Interviewer: What surface of the target does this binder cover?

Designer: A mostly helical patch, with an adjoining loop and strand, on a PadR family DNA-binding transcriptional regulator from Oxalobacteraceae. The 94-residue minibinder lays its third and fourth helices across it. All the structures and outcomes here are computed predictions, with no binding measurements behind them.

Interviewer: The target sequence is: MFHKFRHHGPRSHESHHPRGGHGGGPGAPGGRGPRMFDAGAMRYVVLQLIAEKPRHGYDIIKELEGRVGGGYAPSPGAIYPLMAMLYEMGHVSISSEGNKKLHSITPEGQAFLDENRQMVDALMARLAEPQAGSRDSLRSVMHELKHVVIEKGRDPAASPARAEQIAAILRRAADEIRQLA

The starting binder is: SRAPKEAGALQFLRATWARKQRENPGDVVKAARWFVVEIKKRYPKNARVQSTLDDVKDFADYEETLGSTPESVRDFQPGMEFFMRLINKFIAAD

Predicted complex (target, then binder):
């Protein structure tokens, strides 16, 4: 995983050996399994996303979260340094868009991707893969449900009864889940 | 580490960051915003420092906008350290 961006020191807070997400399992935020990409690999992924279209730094984070199905998101602390490094290397150029920097690929950045095309394509394909052997499908469904609840419950145009309607649906779902053998 | 003058400016940046955190306990985003304001005033004519501080501001603003996760909280301090080292590089180059 690139990491939002937790680096686990040799035996710091991660030193409880949460390989495979000790008790927290794959998909639990605090019980993270193997990282999706190290920092070296992440630079190719980020540069490829910028090559696809110009992007702001936080758009990179949201795009990565979307591509991995919502179970993981890179942190600003990992992505913003990487964006600055790509600019310093000459692989991206920056233009102003309001108060935000818009990053575009340069000819040098595109050449770098082309010279490494097989690796880049493999990384992008891995980014799209569902995580095997985990509870990620249930996690993805729960994240989708949470988003729908938040969107519908926070709609300023929603009737005052909306929260009660959502709660009733969720209570019925919970009752049905409890009755599973 | 780098040459002594580079190391001296890095100490100043780190001390400023530590002070802003002490002045804003429990709110690293606010601390980072005040760090940006103070360092921009200190190096007003260094365009690369100004541009880098815009990145620090965006970094802090994004952390606040999307809410904190355990990962983003853990990575905030390393991100600030990266940017302080980058700013120090541009101070030394000017």
């Amino acid at each position: 995983m690139f990491h939002k961006f937790r680096h686990h020191g040799p035996r710091s807070h991660e030193s409880h050996h949460p390989r495979g997400g000790h008790g927290g399992g794959p998909g639990a935020p605090g019980g993270r399994g193997p990282r999706m990409f190290d920092a070296g690999a992440m630079r190719y992924v980020v540069l490829q996303l910028i090559a696809e279209k110009p992007r702001h730094g936080y758009d990179i984070i949201k795009e990565l979260e979307g591509r991995v199905g919502g179970g993981y998101a890179p942190s600003p602390g990992a992505i913003y340094p990487l964006m600055a490094m790509l600019y310093e290397m000459g692989h991206v150029s920056i233009s102003s868009e309001g108060n935000k920097k818009l990053h575009s690929i340069t000819p040098e950045g595109q050449a770098f991707l082309d010279e490494n095309r097989q690796m880049v394509d493999a990384l992008m394909a891995r980014l799209a893969e569902p995580q095997a052997g985990s509870r990620d499908s249930l996690r993805s469904v729960m994240h989708e449900l949470k988003h729908v609840v938040i969107e519908k419950g926070r709609d300023p145009a929603a009737s005052p009864a909306r929260a009660e309607q959502i709660a009733a649906i969720l209570r019925r779902a919970a009752d049905e889940i409890r009755q599973l053998a | 580490s780098r040459a002594p003058k580079e190391a001296g400016a890095l100490q100043f940046l780190r001390a400023t960051w530590a002070r802003k955190q002490r002045e804003n306990p429990g709110d690293v985003v606010k601390a980072a915003r005040w760090f940006v304001v103070e360092i921009k005033k200190r190096y007003p004519k260094n365009a690369r420092v100004q541009s880098t501080l815009d990145d620090v501001k965006d970094f802090a603003d994004y952390e606040e906008t999307l809410g904190s996760t355990p990962e983003s909280v853990r990575d905030f301090q390393p991100g600030m350290e990266f940017f302080m080292r980058l700013i120090n590089k541009f101070i030394a180059a000017d």

Each step mutates the baseline, meaning the best binder so far. What does R48A/D75A do?

Designer: It comes out far behind in the prediction. At the start, binder R48 forms a salt bridge with target E88, while binder D75 hydrogen-bonds to target S75 and rests against G77. Alanine can make neither polar interaction, and the variant has no reliable placement. Either loss could be responsible.

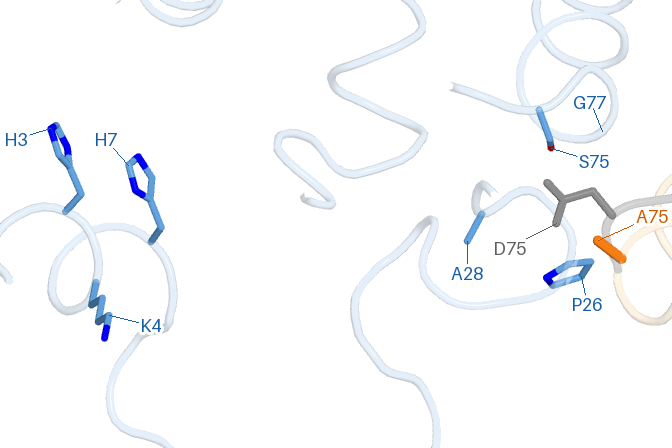
D75A, with the old side chain gray, the new one orange and target residues, including S75 and G77, blue. These views use one predicted model apiece and draw its polar contacts as dashes; only those that persist from model to model count as bonds in the text.

Interviewer: What about R74A/P78A?

Designer: That comes out ahead and becomes the baseline. Binder R74 sat near target R35, another positive charge, and P78 lay within the fourth helix, where proline can strain the backbone. Neither alanine holds a target contact, but the binder shifts and its L66 meets target P76. Less repulsion or a more regular helix could explain the gain.

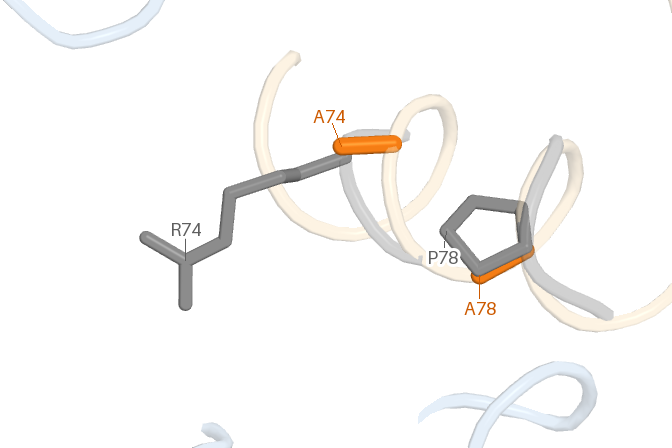
R74A/P78A, with the old binder overlaid on the new pose and no target residue close enough to draw.

Interviewer: And P70H, in the same helix?

Designer: It falls far behind. Neither proline nor histidine consistently touches the target, yet the binder moves and its F83 loses contact with target A84. The local contacts don't explain so large a drop.

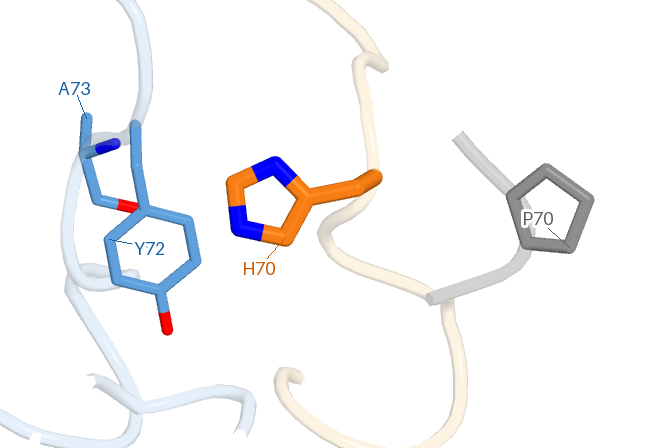
P70H near target Y72 and A73, with the old binder overlaid on the new pose.

Interviewer: How does D75E fare?

Designer: The prediction puts it far behind, with no dependable binding arrangement. Glutamate keeps the charge but adds a methylene group. The fit against target S75 and G77 therefore seems to need aspartate's shorter reach.

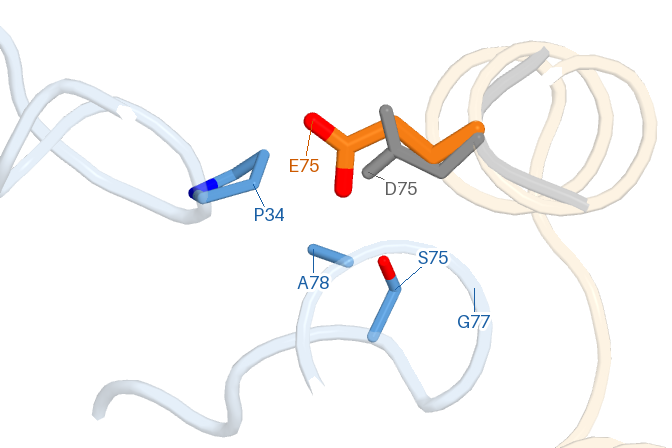
D75E overlaid on the earlier pose, beside target P34, S75, G77 and A78.

Interviewer: What happens with F59Y/P70H?

Designer: This also lands far behind, and its placement is uncertain. Binder F59 lay against target P76, G77 and Y80, where an added hydroxyl might be awkward. But P70H is very costly alone, so we can't blame the tyrosine.

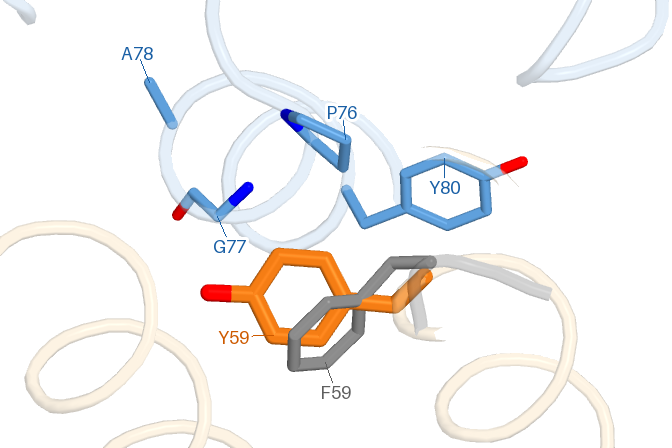
F59Y overlaid on the earlier pose, beside target P76, G77, A78 and Y80.

Interviewer: And the loop mutation S68T?

Designer: Far behind the baseline. Neither residue has a lasting target contact, but binder D75 loses its packing against target G77, and binder F83 leaves target A84. Threonine's branched side chain may alter the loop leading into the fourth helix.

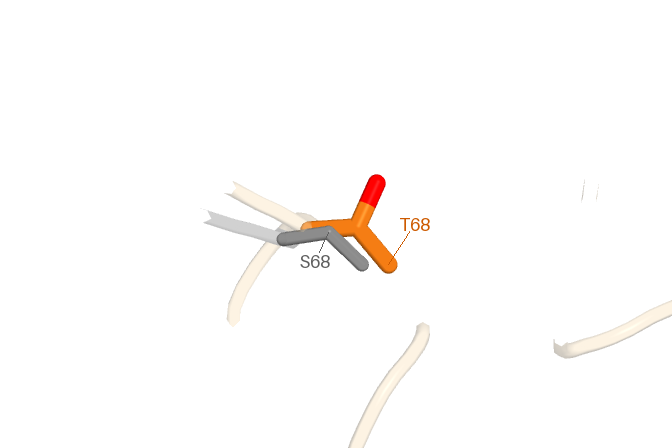
S68T, with the old binder overlaid on the new pose and no target residue in drawing range.

Interviewer: Where does L66P/F82H end up?

Designer: Far behind, without a convincing docked structure. Binder L66 covered target P76, and binder F82 covered target P81 and A84. Proline may distort the third helix, while histidine brings polarity to a nonpolar patch. Their effects can't be separated here.

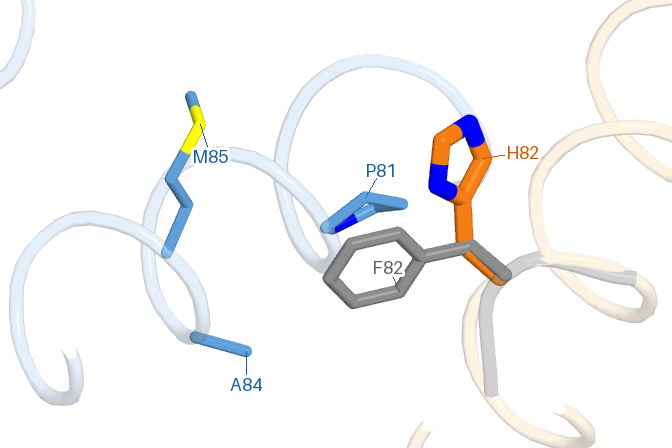
F82H overlaid on the earlier pose, beside target P81, A84 and M85.

Interviewer: What does D55N/S68A give?

Designer: It comes out behind. Binder D55 had a salt bridge with target K101, whereas neutral asparagine lies against target A84. Binder S51 also loses its hydrogen bonds to that lysine, and binder L66 leaves target P76. New contacts, from binder Y62 to target Y80 and binder D75 to the target G77 backbone, apparently don't compensate. The lost charge is a plausible cause, though S68A could act indirectly.

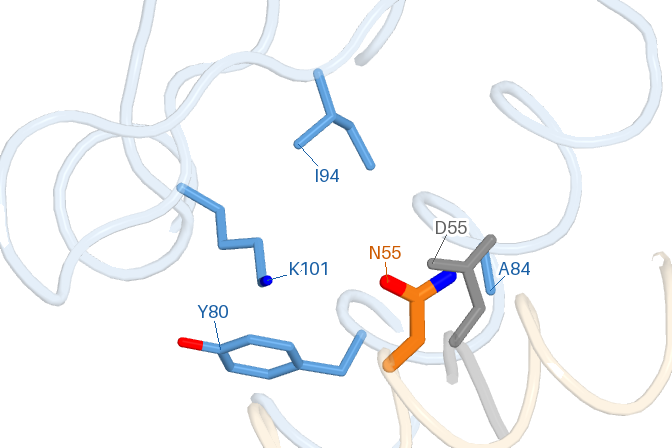
D55N with target Y80, A84, I94 and K101.

Interviewer: How about F59M?

Designer: Methionine comes out ahead in the prediction and joins R74A/P78A in the baseline. It touches the same target residues as phenylalanine: P76, G77 and Y80. The pose shifts, and a flexible nonpolar chain may follow that surface better than a rigid ring.

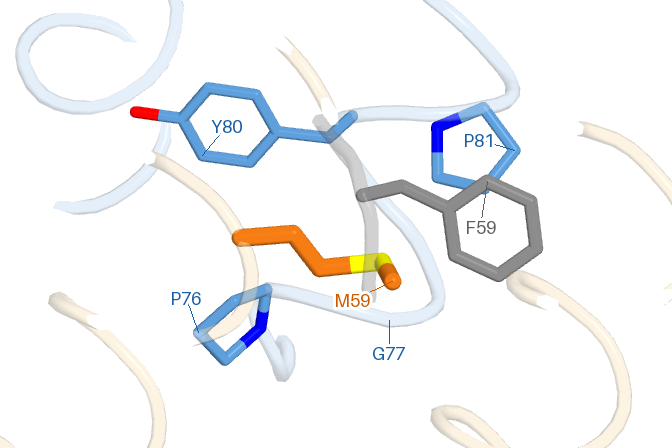
F59M with target P76, G77, Y80 and P81.

Interviewer: What if A74R restores the arginine?

Designer: The result is about level, so alanine stays. The arginine finds no steady partner, although binder D58 gains a salt bridge with target K100. This hints that P78A mattered more in the earlier pair, with the caveat that the binder now also carries M59.

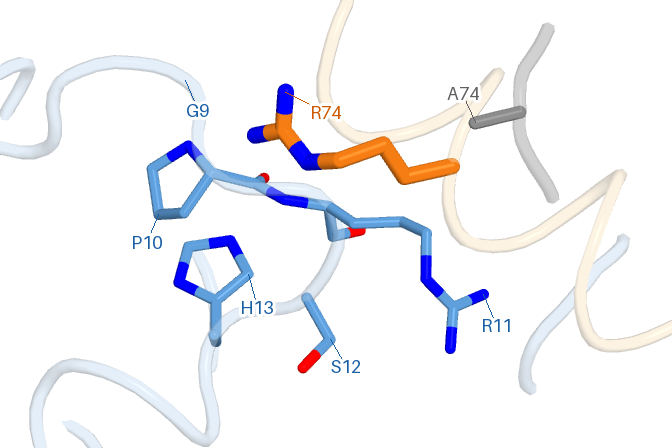
A74R with target G9, P10, R11, S12 and H13.

Interviewer: And F90H?

Designer: It roughly ties and isn't kept. Phenylalanine rested against target E88, and histidine hydrogen-bonds to it instead. That glutamate offers both a carbon chain and a polar tip, which may be why either ring serves.

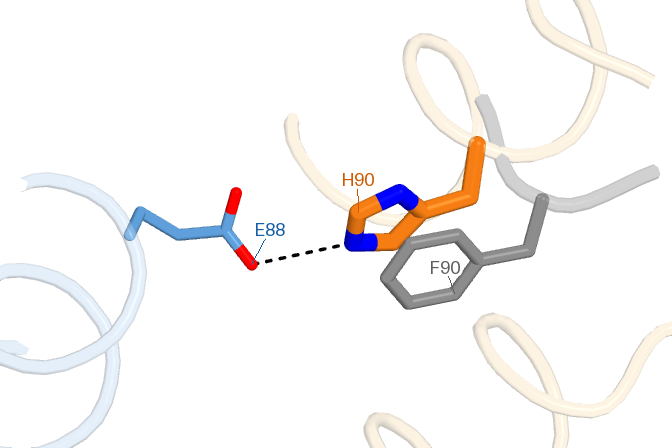
F90H with target E88.

Interviewer: What comes of G79D?

Designer: It drops far behind. Binder G79 only grazed target G77 and P81. With aspartate, the binder adopts a different pose, where the new side chain meets target P76 and forms salt bridges with target R6 and R32. The original arrangement probably lacks room for a charged side chain, and new salt bridges don't guarantee a better design.

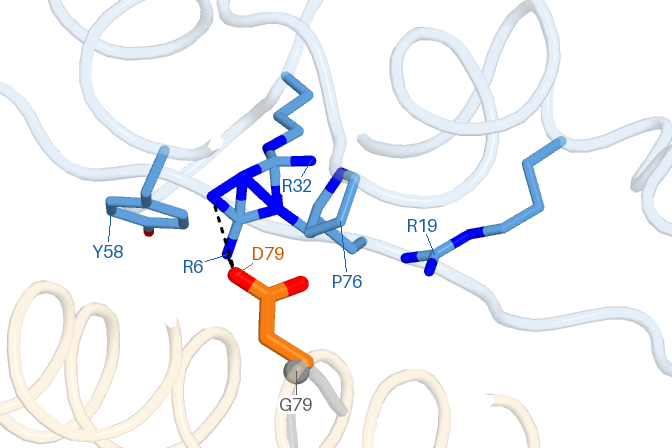
G79D with target R6, R19, R32, Y58 and P76, the old binder overlaid on the new pose.

Interviewer: How does T69D compare?

Designer: About even, so the baseline stands. This loop threonine had no regular target contact, and aspartate merely brushes target R32. The opposite charges may meet too loosely to matter.

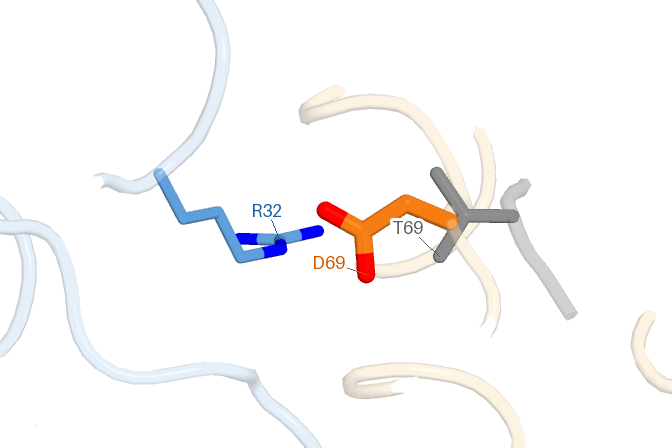
T69D with target R32.

Interviewer: What about P70W?

Designer: It makes little difference and isn't carried forward. Like proline, tryptophan makes no persistent target contact. Since histidine fell far behind on the earlier baseline, neither a need for proline nor a simple size limit explains this position.

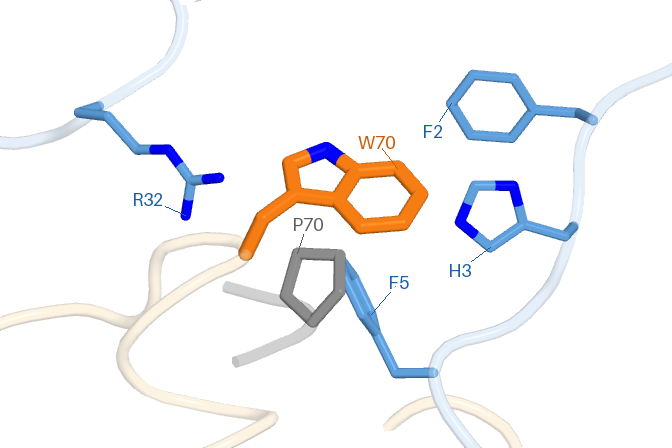
P70W with target F2, H3, F5 and R32.

Interviewer: And V36A/K45G?

Designer: The pair finishes about level, and neither is kept. These positions, in the binder's second helix and a loop, don't engage the target before or after. Binder E71 comes to rest against target R35, without evident benefit.

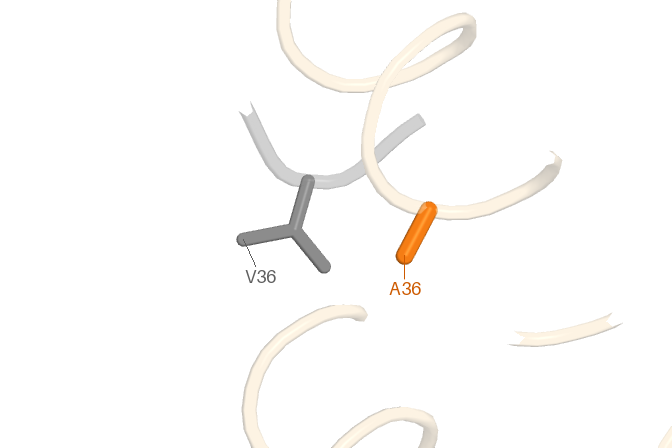
V36A, with no target residue near enough to show.

Interviewer: What does the prediction make of D55W/S72D?

Designer: It places the pair behind. Tryptophan spreads over target Y80, M83, A84, Y87 and I94. Binder residue 72 goes from skimming target S75 to a salt bridge with target R32. However, target K101 loses its bridge to binder D55 and a backbone hydrogen bond with binder S51, though it pairs with binder D58. Binder F82 and L86 also leave target M85 and E88, respectively. The losses seem to outweigh the gains, and either mutation could be responsible.

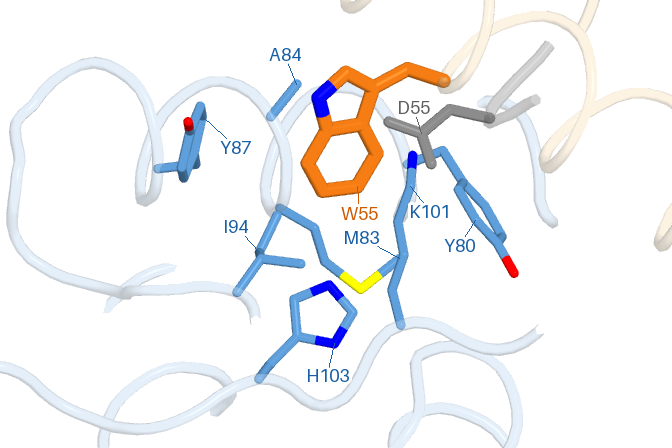
D55W with target residues including Y80, M83, Y87 and K101.

Interviewer: How does F76L do?

Designer: Essentially unchanged, so phenylalanine stays. Both side chains make only glancing contact with target G77, suggesting that the interface has little need for a ring here.

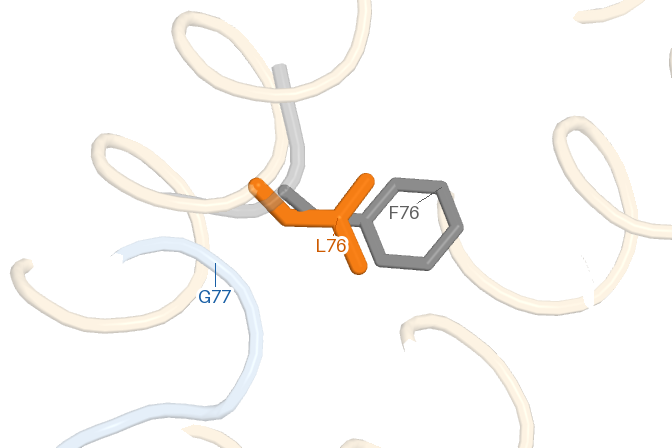
F76L with target G77.

Interviewer: And Y62A?

Designer: It comes out ahead and becomes the baseline. Tyrosine lay against target Y58, P76 and Y80. Alanine keeps the latter two contacts, and the binder shifts so that its T65 meets target Y58. Removing the bulky ring may let the third helix settle more comfortably.

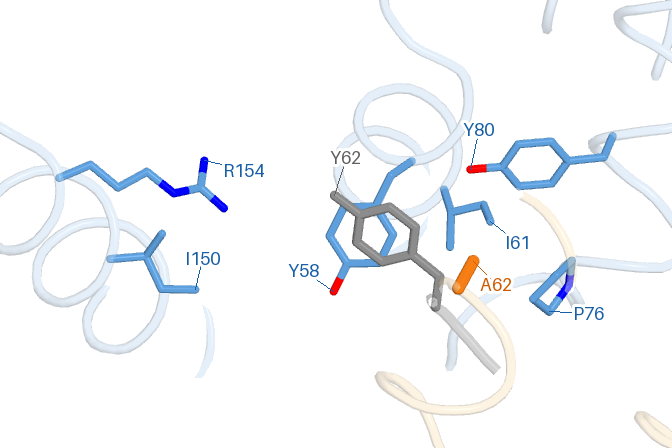
Y62A with target residues including Y58, I61, P76 and Y80.

Interviewer: Which design is best overall?

Designer: The one carrying F59M/Y62A/R74A/P78A, which comes out far ahead of the start and has a confidently predicted interface. Its sequence is: SRAPKEAGALQFLRATWARKQRENPGDVVKAARWFVVEIKKRYPKNARVQSTLDDVKDMADAEETLGSTPESVADFQAGMEFFMRLINKFIAAD

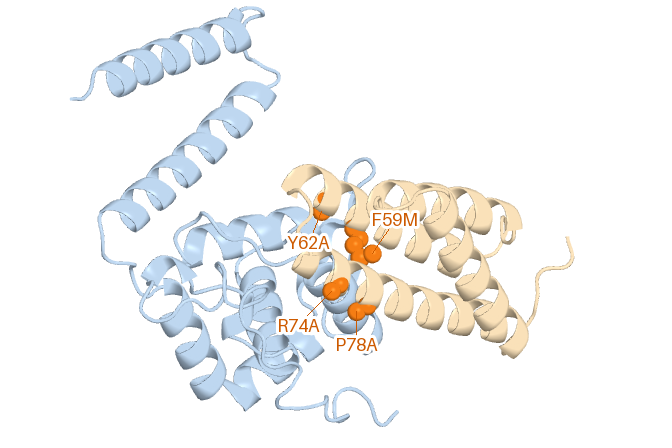
The final complex, with the target pale blue, the binder pale orange and side chains that differ from the start as orange spheres.

Interviewer: So what does this target want from a binder?

Designer: The predictions favor a nonpolar center with polar anchors on either side. On the binder's third helix, flexible M59, small A62, T65 and L66 together cover target Y58, I61, P76, G77 and Y80. On its fourth, the rings of F82 and F83 cover target P81 and A84.

One anchor is the binder's short, acidic D75, which hydrogen-bonds to target S75 and pairs with target R35 in the final model. The other is binder S51 and D55 holding target K101. Binder positions 74, 76 and 90 tolerate the alternatives tried.

The predictions argue against lengthening binder D75, replacing its G79 with aspartate, or introducing S68T or P70H. Less certainly, since those mutations came in pairs, they disfavor proline at binder positions 66 and 78, histidine at 82 and loss of the charge at 55.